Building a minibinder against a heme iron utilization protein

The target is a heme iron utilization protein from Gammaproteobacteria, possibly a single domain of it. Proteins of this kind help bacteria obtain iron from heme. The binder is a minibinder of 86 residues. Every structure and every outcome here is a computer prediction; nothing has been tested at the bench.

Target sequence: MTTIDTTQSTTLPGAQAESLLKQIAGWGPVTTIVIHLGSVFEFKGPFPDGSVGHGFYNLNGPVPGFHGHLNLGDVDHIAFQTKPHRGRESYALVFNNRNGDTIFKIFLGRDDQGELLAHQKAAFFELMQDENSQ

Starting design: GKKKLRIFVFAIRASKKLNDKELKLLAKKINKQLKKTPKLKGVRLIEIKELSNGFYQVTFSKKGKKFKAFAVPEKGKFYVAVRVRQ

Structure prediction before any mutation:
């Protein structure tokens, strides 16, 4: 009998943030959460495409109303959040600095009926697997 | 050295119920799709196994080396997430 270990302790190194964000831009709807000094900003919709320039990862769209410049050099590690959120199945990629403070999160998106998008769940769980177990 | 991690996701039309009969049909469809997918050149399906929580594990082979991939069924589709090298 073979079982898959789905532990939540696995993280990705911050150096993978650029590549990961480029992939997420192709995932369709997500919920991006920016936490700043106790304030929380949410964007529901596709994550913008982006490119590196002038020391930032610059969000270039085309996603109306969602632009920005991400200092990915501050991202030390990326954690997988798998605990339910508000009583519902929920998954997020959590981008943290070296002190363990959350910089921003990207929650997996849902369809019009509120169900998690299966292609995003498949990608999330595959990302969470130990690379050496392949 | 290791490359940056990339996940490629593809979908196959599948029965909403995946009993043994339907899994055999699904396996044939996946192999047919692999032949049409340049990113997965040389990849062959070995096994589809149900996990807990309604997830599936798909075992593939490439150049004699086996690797596993996560899969999720939803609304008559079977979504498979595969690690690919750049």
């Amino acid at each position: 009998m073979t079982t898959i270990d789905t532990t939540q302790s696995t993280t990705l190194p911050g150096a993978q943030a650029e590549s990961l964000l480029k992939q997420i831009a192709g995932w369709g709807p997500v919920t991006t959460i920016v936490i700043h000094l106790g304030s929380v900003f949410e964007f529901k919709g596709p994550f913008p495409d982006g490119s590196v320039g002038h020391g930032f990862y610059n969000l270039n769209g085309p996603v109306p109303g969602f632009h920005g410049h991400l200092n990915l050099g501050d991202v030390d590690h990326i954690a997988f959040q798998t605990k339910p959120h508000r009583g519902r199945e929920s998954y997020a990629l959590v981008f943290n600095n070296r002190n363990g403070d959350t910089i921003f999160k990207i929650f997996l998106g849902r369809d019009d009926q509120g169900e998690l998008l299966a292609h995003q769940k498949a990608a999330f769980f595959e990302l969470m697997q130990d690379e050496n177990s392949q | 050295g290791k490359k940056k991690l990339r996940i490629f996701v593809f979908a196959i039309r599948a029965s909403k119920k995946l009993n043994d009969k339907e899994l055999k049909l699904l396996a044939k469809k996946i192999n047919k799709q692999l032949k049409k997918t340049p990113k997965l050149k040389g990849v062959r399906l070995i096994e589809i196994k149900e996990l807990s929580n309604g997830f599936y594990q798909v075992t593939f082979s490439k150049k004699g080396k086996k690797f596993k991939a996560f899969a999720v069924p939803e609304k008559g589709k079977f979504y498979v997430a595969v690690r690919v090298r750049q």

The site is built mostly from two helical stretches of the target. One, near its start, offers A15, S19 and Q23. The other, near its end, runs through A118, H119, K121, A122, A123, F125, E126 and L127. It is a mixed surface: greasy patches from the alanines, F125 and L127, with acidic spots at E126 and, in a nearby loop, D111.

The starting design meets this surface with its strands. In strand 1, L5 and I7 each make a backbone hydrogen bond to the target's Q23 and rest against L127. In strand 4, F70 covers F125 and V72 sits over A118, K121 and A122. In strand 5, Y79 lies on A118 and H119, A81 touches A122 and E126, and R83 forms a salt bridge with E126. K75, in a loop, pairs with D111.

Each design below edits the current parent, meaning the best design so far. An edit set is carried forward only if it is predicted to beat that parent.

1. Is L5F/F70I something I'd regret ordering, binding-wise?
Result: No, it is predicted to improve binding, and both edits are carried forward. Position 5 is in strand 1 and position 70 in strand 4. F5 keeps L5's backbone hydrogen bond to the target's Q23 and its contact with L127. I70 keeps F70's contacts with F125 and Q129 and its backbone bond to E126. Nearby, the binder's F55 now also touches K121. With the edited positions holding the same partners, the contacts don't really explain the gain.

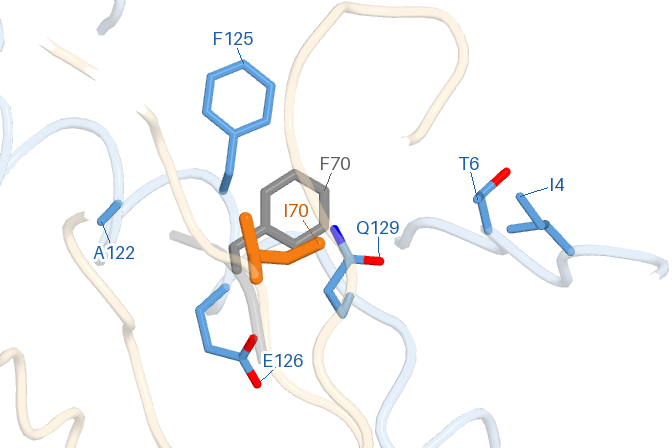
Close-up of F70I, with the old side chain in gray, the new one in orange and target residues including F125, E126 and Q129 in blue. Each close-up shows one of several predicted models, with close polar atoms joined by dashes; some don't hold up in repeat predictions, and the text doesn't count them.

2. I'm worried K66L/K75L/Y79F might wreck binding. Should I be?
Result: Yes, binding is predicted to worsen a great deal, so the parent stays. In the parent, K66 in strand 4 grazes the target's Q134, the loop residue K75 lies at the edge of D111 and E115, and Y79 in strand 5 rests on A118 and H119. The model finds no placement for the variant that it trusts, so there are no new contacts to read. Leucine at 75 gives up a positive charge beside two acids, which probably hurts, but the three edits can't be separated.

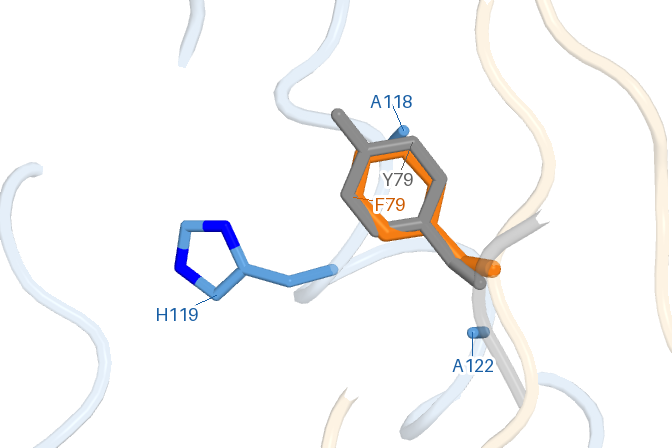
Close-up of Y79F, laid onto the earlier design's pose, with the target's A118, H119 and A122.

3. Is I70H/R83H tolerated without loss of affinity?
Result: No, much of the affinity is predicted to be lost, and the parent stays. I70 covers the target's F125 and Q129 from strand 4. R83, in strand 5, makes salt bridges with E126 and E131, and its side chain hydrogen-bonds to the backbone of E126, L127 and Q129. With both histidines in place, the model can't settle on a binding pose. Histidine is mostly uncharged at neutral pH, so it is likely a poor stand-in for arginine beside these acids.

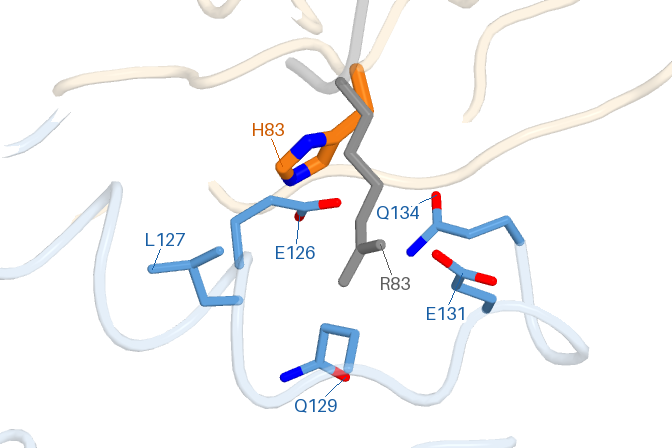
Close-up of R83H, laid onto the earlier design's pose, with target residues including E126, Q129 and E131.

4. Sort R6M/F55N into one of three bins: stronger binder, weaker binder, or no change.
Result: Weaker binder, by prediction, and the parent stays. R6 in strand 1 lies against the target's Q23, while M6 only brushes it. F55 in strand 3 covers K121 and F125, while N55 just grazes F125. The binder also shifts, and I70 loses its backbone hydrogen bond to E126. V9 and V72 pick up new contacts, evidently not enough to compensate. Small, polar asparagine probably covers F125 less well than an aromatic ring does.

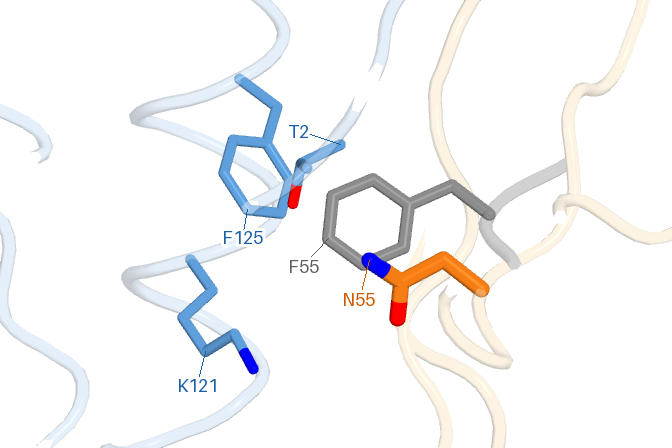
Close-up of F55N, with the target's T2, K121 and F125.

5. Is K3D/F55L/E74D something I'd regret ordering, binding-wise?
Result: No, it is predicted to improve binding by a wide margin, and all three edits are carried forward. K3, in a loop, has no lasting contact, while D3 sits against the target's A15. L55 gives up F55's hold on K121 and F125. E74, in strand 4, is uncomfortably near the like-charged E115; D74 is not, and it keeps the contact with A118. The binder shifts so that F5 reaches Q16 and S19, with its backbone now bonded to S19. R6, I7 and I70 lose some contacts in exchange. Relief of that repulsion may contribute, but the three edits arrive together, so none can claim the gain.

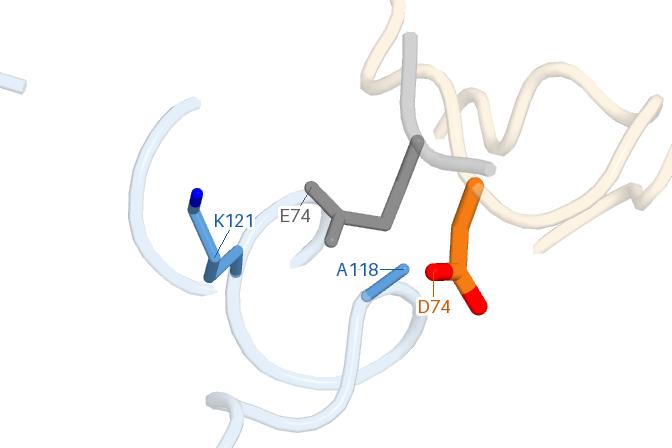
Close-up of E74D, with the target's A118 and K121.

6. I'm worried K2D/V9I might wreck binding. Should I be?
Result: No, it is predicted to enhance binding, and both edits are carried forward. K2, in the loop before strand 1, has no steady contact with the target, and neither does D2. V9, in strand 1, rests on H119; I9 covers H119 and A123. Elsewhere, D3 adds Q16 and R83 adds a backbone hydrogen bond to E126, while I7 lets go of A123. Isoleucine is the larger greasy side chain, so it plausibly covers more of this nonpolar patch, though K2D may also play a part.

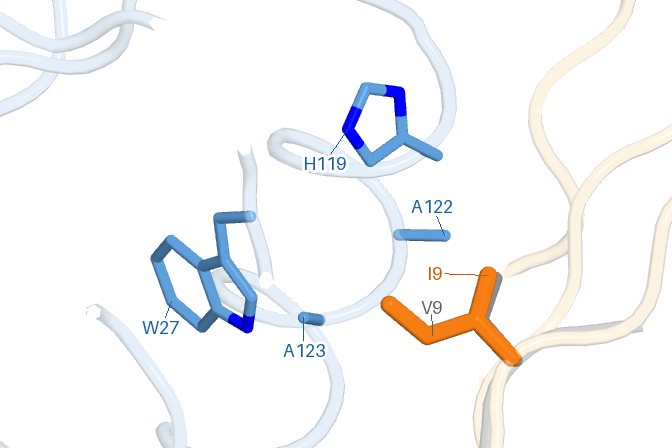
Close-up of V9I, with target residues including W27, H119 and A123.

7. Is F5N/A81N tolerated without loss of affinity?
Result: No, a large loss of affinity is predicted, and the parent stays. F5, in strand 1, nestles among the target's Q16, S19, L20 and L127, and A81, in strand 5, touches E126. The variant yields no pose worth reading. Asparagine is polar and lacks an aromatic ring, so it is probably a weak replacement for F5 beside L20 and L127. How much of the loss belongs to A81N is unclear.

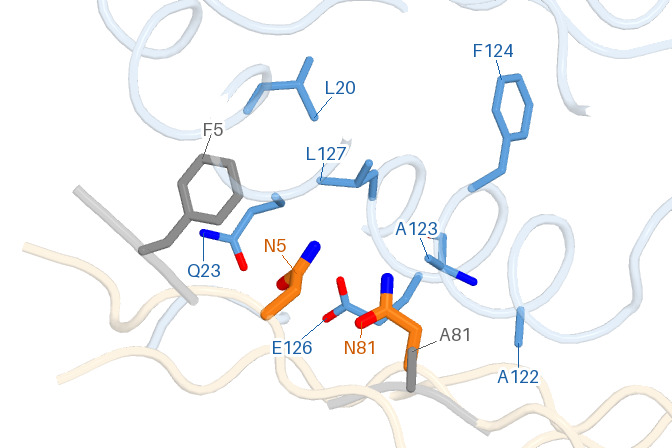
Close-up of F5N and A81N, laid onto the earlier design's pose, with target residues including L20, E126 and L127.

8. Sort D3E/K75Q into one of three bins: stronger binder, weaker binder, or no change.
Result: Weaker binder, and by a lot, according to the model; the parent stays. D3 touches the target's A15 and Q16, but E3 ends up near E131, which carries the same charge. K75's salt bridge with D111 disappears, since glutamine is neutral and finds no steady partner. The binder shifts, and F5 loses Q16, S19 and L20. R6, I7 and L55 gain contacts that don't make up for it. The unfavorable charge changes likely matter, though their shares can't be separated.

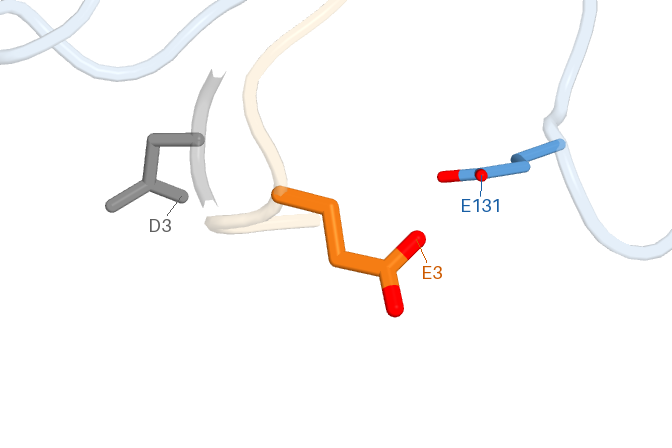
Close-up of D3E, with the old binder laid onto the new pose and the target's E131 drawn.

9. Is F5T/I9L something I'd regret ordering, binding-wise?
Result: Probably; binding is predicted to get much worse, and the parent stays. T5 keeps only a backbone hydrogen bond, now to the target's Q23, and loses everything F5's side chain was touching. L9 stays on H119 but drops A123. D3 also comes away from A15 and Q16. Threonine is too small to replace a phenylalanine ring, which may be the larger problem, although I9L is not tested alone.

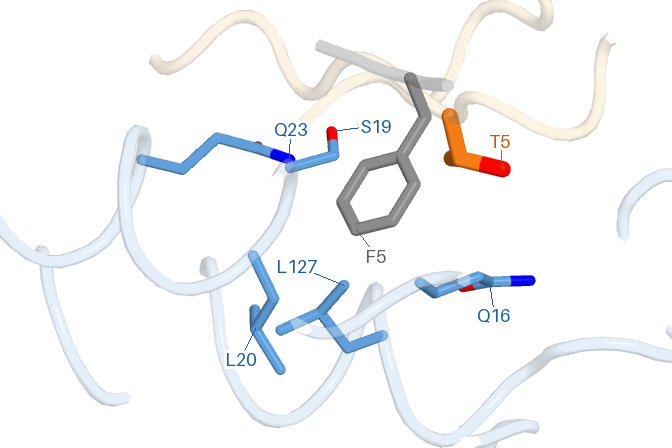
Close-up of F5T, with target residues including Q16, S19, L20 and L127.

10. I'm worried K65F/F67L might wreck binding. Should I be?
Result: No, it seems to leave predicted binding alone. With no gain to show, the parent stays. Both positions are in strand 4. K65 has no steady contact, whereas F65 rests on the target's N132. F67 sits on N132, whereas L67 moves to E131. I9 loses A123 along the way. One aromatic contact with N132 replaces another, which may be why little changes.

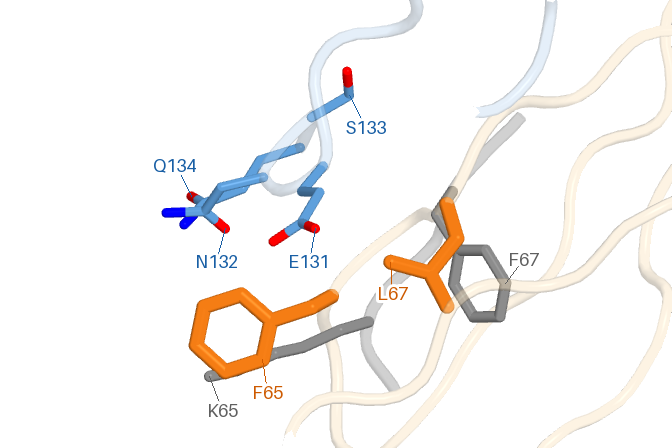
Close-up of F67L and K65F, with the target's E131, N132, S133 and Q134.

11. Is A81K/V82K tolerated without loss of affinity?
Result: No, affinity is predicted to fall sharply, and the parent stays. In strand 5, A81 sits against the target's E126 and V82 barely reaches it. The variant has no dependable pose. Lysine's charge is opposite to that of E126, so simple attraction would have suggested a gain. The contacts don't explain why the prediction goes the other way.

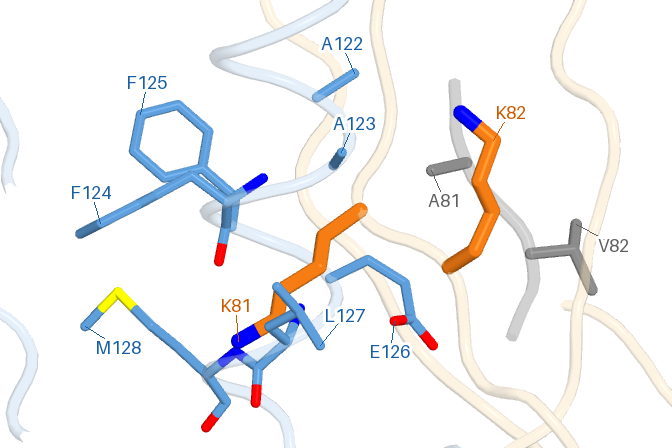
Close-up of A81K and V82K, laid onto the earlier design's pose, with target residues including A122, E126 and L127.

12. Sort V82L/R83E into one of three bins: stronger binder, weaker binder, or no change.
Result: Weaker binder, with a large predicted drop; the parent stays. V82 makes only marginal contact with the target's E126. R83 does far more: a salt bridge with E126, side-chain hydrogen bonds to the backbone of E126 and Q129, and contacts with L127, N132 and S133. No credible pose survives the edits. R83E places a negative charge where a positive one faced E126, so repulsion is a likely cause, with V82L's share unknown.

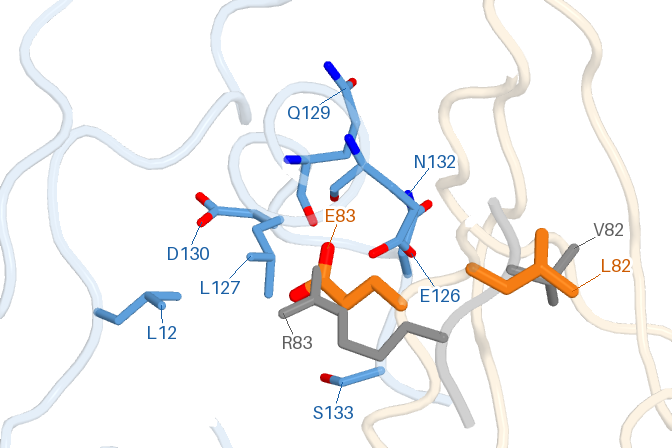
Close-up of R83E and V82L, laid onto the earlier design's pose, with target residues including E126, Q129 and N132.

13. Is I70V/V82L something I'd regret ordering, binding-wise?
Result: Probably; binding is predicted to get worse, and the parent stays. Locally, V70 looks fine: it keeps the target's F125, adds E126 and regains a backbone hydrogen bond there. L82 grazes E126 just as V82 did. But the binder shifts, and D3 loses A15 and Q16 while F5 loses Q16. New contacts from R6 and I7 don't offset this in the prediction. The lost grip on the target's early helix may be the cost.

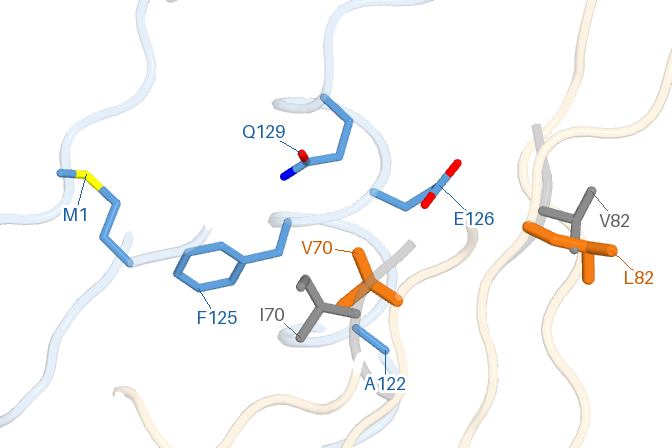
Close-up of I70V and V82L, with target residues including M1, F125 and E126.

14. I'm worried I70L/A81L might wreck binding. Should I be?
Result: Yes, binding is predicted to worsen severely, and the parent stays. I70 sits on the target's F125 and A81 on E126. The model offers no reliable pose for the pair of leucines. Both positions remain nonpolar, so lost greasiness can't be the reason; a change in side-chain shape or size may be.

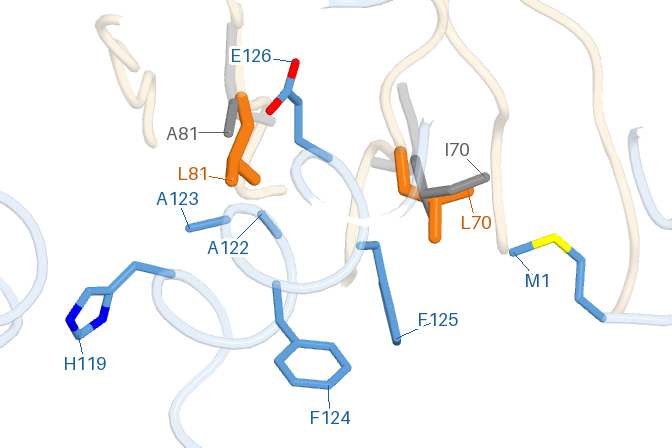
Close-up of A81L and I70L, laid onto the earlier design's pose, with target residues including A122, F125 and E126.

15. Is A81G/V82T tolerated without loss of affinity?
Result: No, a heavy loss of affinity is predicted, and the parent stays. A81's contact with the target's E126 and V82's marginal one can't be traced in the variant, which has no trustworthy pose. Glycine is smaller than alanine, so excess bulk at 81 can't account for this loss. Threonine is more polar than valine and may contribute, but the contacts don't settle it.

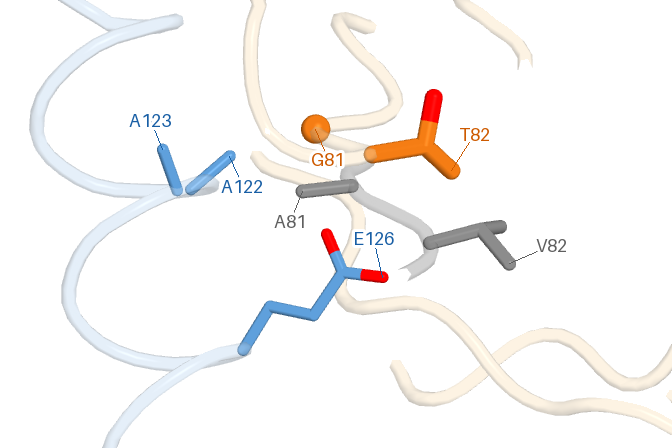
Close-up of A81G and V82T, with the target's A122, A123 and E126.

16. Sort D3E/V72L into one of three bins: stronger binder, weaker binder, or no change.
Result: Weaker binder, the model predicts, and the parent stays. E3 has no lasting contact, where D3 touched the target's A15 and Q16. V72, in strand 4, covers A118, K121, A122 and F125, but L72 keeps only A118 and K121. The binder shifts, and F5 loses Q16, S19 and its backbone hydrogen bond to S19. Extra contacts from R6 and I7 fall short. Leucine is bigger than valine yet covers less here, so its shape may simply suit the spot poorly.

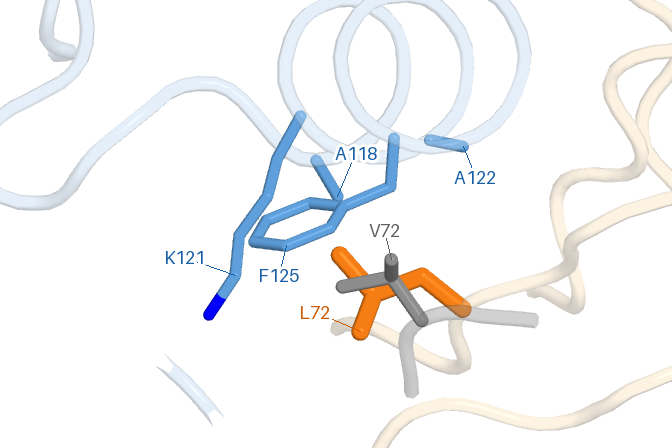
Close-up of V72L, with the target's A118, K121, A122 and F125.

17. Is F5D/A81K something I'd regret ordering, binding-wise?
Result: Probably; binding is predicted to get far worse, and the parent stays. F5's place among the target's Q16, S19, L20 and L127 goes to a small, charged side chain, and A81 beside E126 becomes lysine. The model has no confidence in any resulting pose. A negative charge is likely unwelcome next to L20 and L127, though A81K is there too.

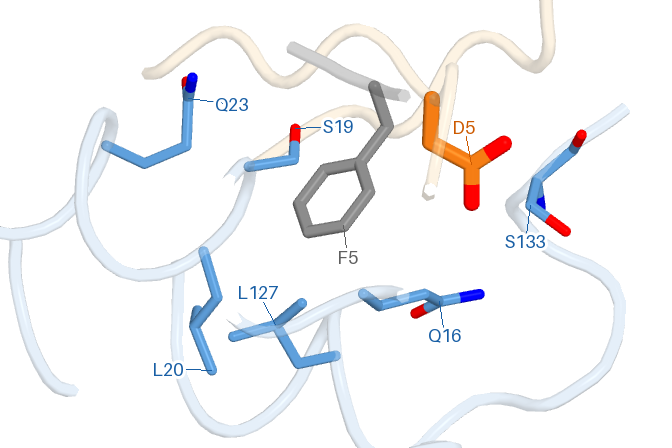
Close-up of F5D, laid onto the earlier design's pose, with target residues including Q16, L20 and L127.

18. I'm worried F5D/I7K/L55F might wreck binding. Should I be?
Result: Yes, binding is predicted to worsen drastically, and the parent stays. F5 and I7 are strand 1's greasy contacts with the target's L127, and I7 also bonds to Q23 through its backbone. L55F restores the starting residue at a position that now scarcely meets F125. No firm pose emerges. Two charged side chains replacing two nonpolar ones is the likeliest problem, with L55F's effect unresolved.

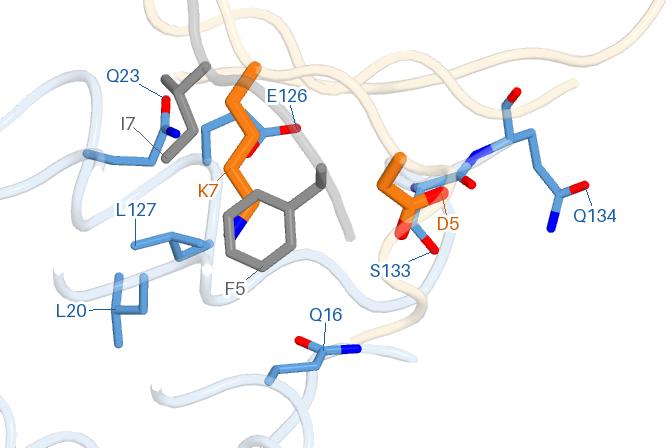
Close-up of F5D and I7K, laid onto the earlier design's pose, with target residues including L20, Q23 and L127.

The overall best is therefore the design from question 6. It carries K2D, K3D, L5F, V9I, F55L, F70I and E74D, and is predicted to bind far better than the starting design.

Final design: GDDKFRIFIFAIRASKKLNDKELKLLAKKINKQLKKTPKLKGVRLIEIKELSNGLYQVTFSKKGKKFKAIAVPDKGKFYVAVRVRQ

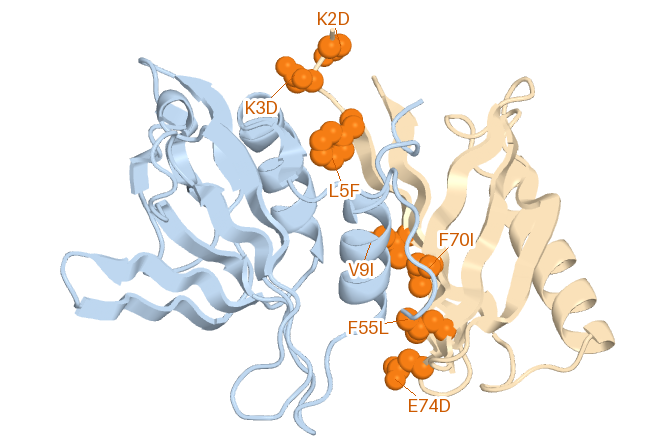
The whole final complex, with the target in pale blue, the binder in pale orange and the side chains that differ from the start as orange spheres.

What does this target want from a binder? In strand 1, the predictions favor a greasy face. Phenylalanine at 5 reaches Q16, S19, L20 and L127, and every set that swaps it for asparagine, threonine or aspartate fares much worse. Isoleucine suits 7 and 9, over L127 and over H119 and A123. In strand 4, isoleucine at 70 and valine at 72 cover F125 and its neighbors; sets with histidine, valine or leucine at 70, or leucine at 72, all lose ground.

Charge should answer charge. Arginine at 83 faces E126, and sets with histidine or glutamate there do much worse. Lysine at 75 pairs with D111, and sets that neutralize it suffer. Aspartate at 3 sits well by A15 and Q16, while both sets that lengthen it to glutamate lose.

Alanine at 81 is best left alone: sets with larger, smaller, polar or charged replacements all fall far behind, for reasons the contacts don't reveal. Valine at 82 also looks safest unchanged. Positions 65 and 67 seem more forgiving. Nearly all of these edits were tried in company, so each lesson is a lean, not a proof. What the predictions favor avoiding is polar or charged residues in the greasy core, and acids or neutral residues where a positive charge meets E126 or D111.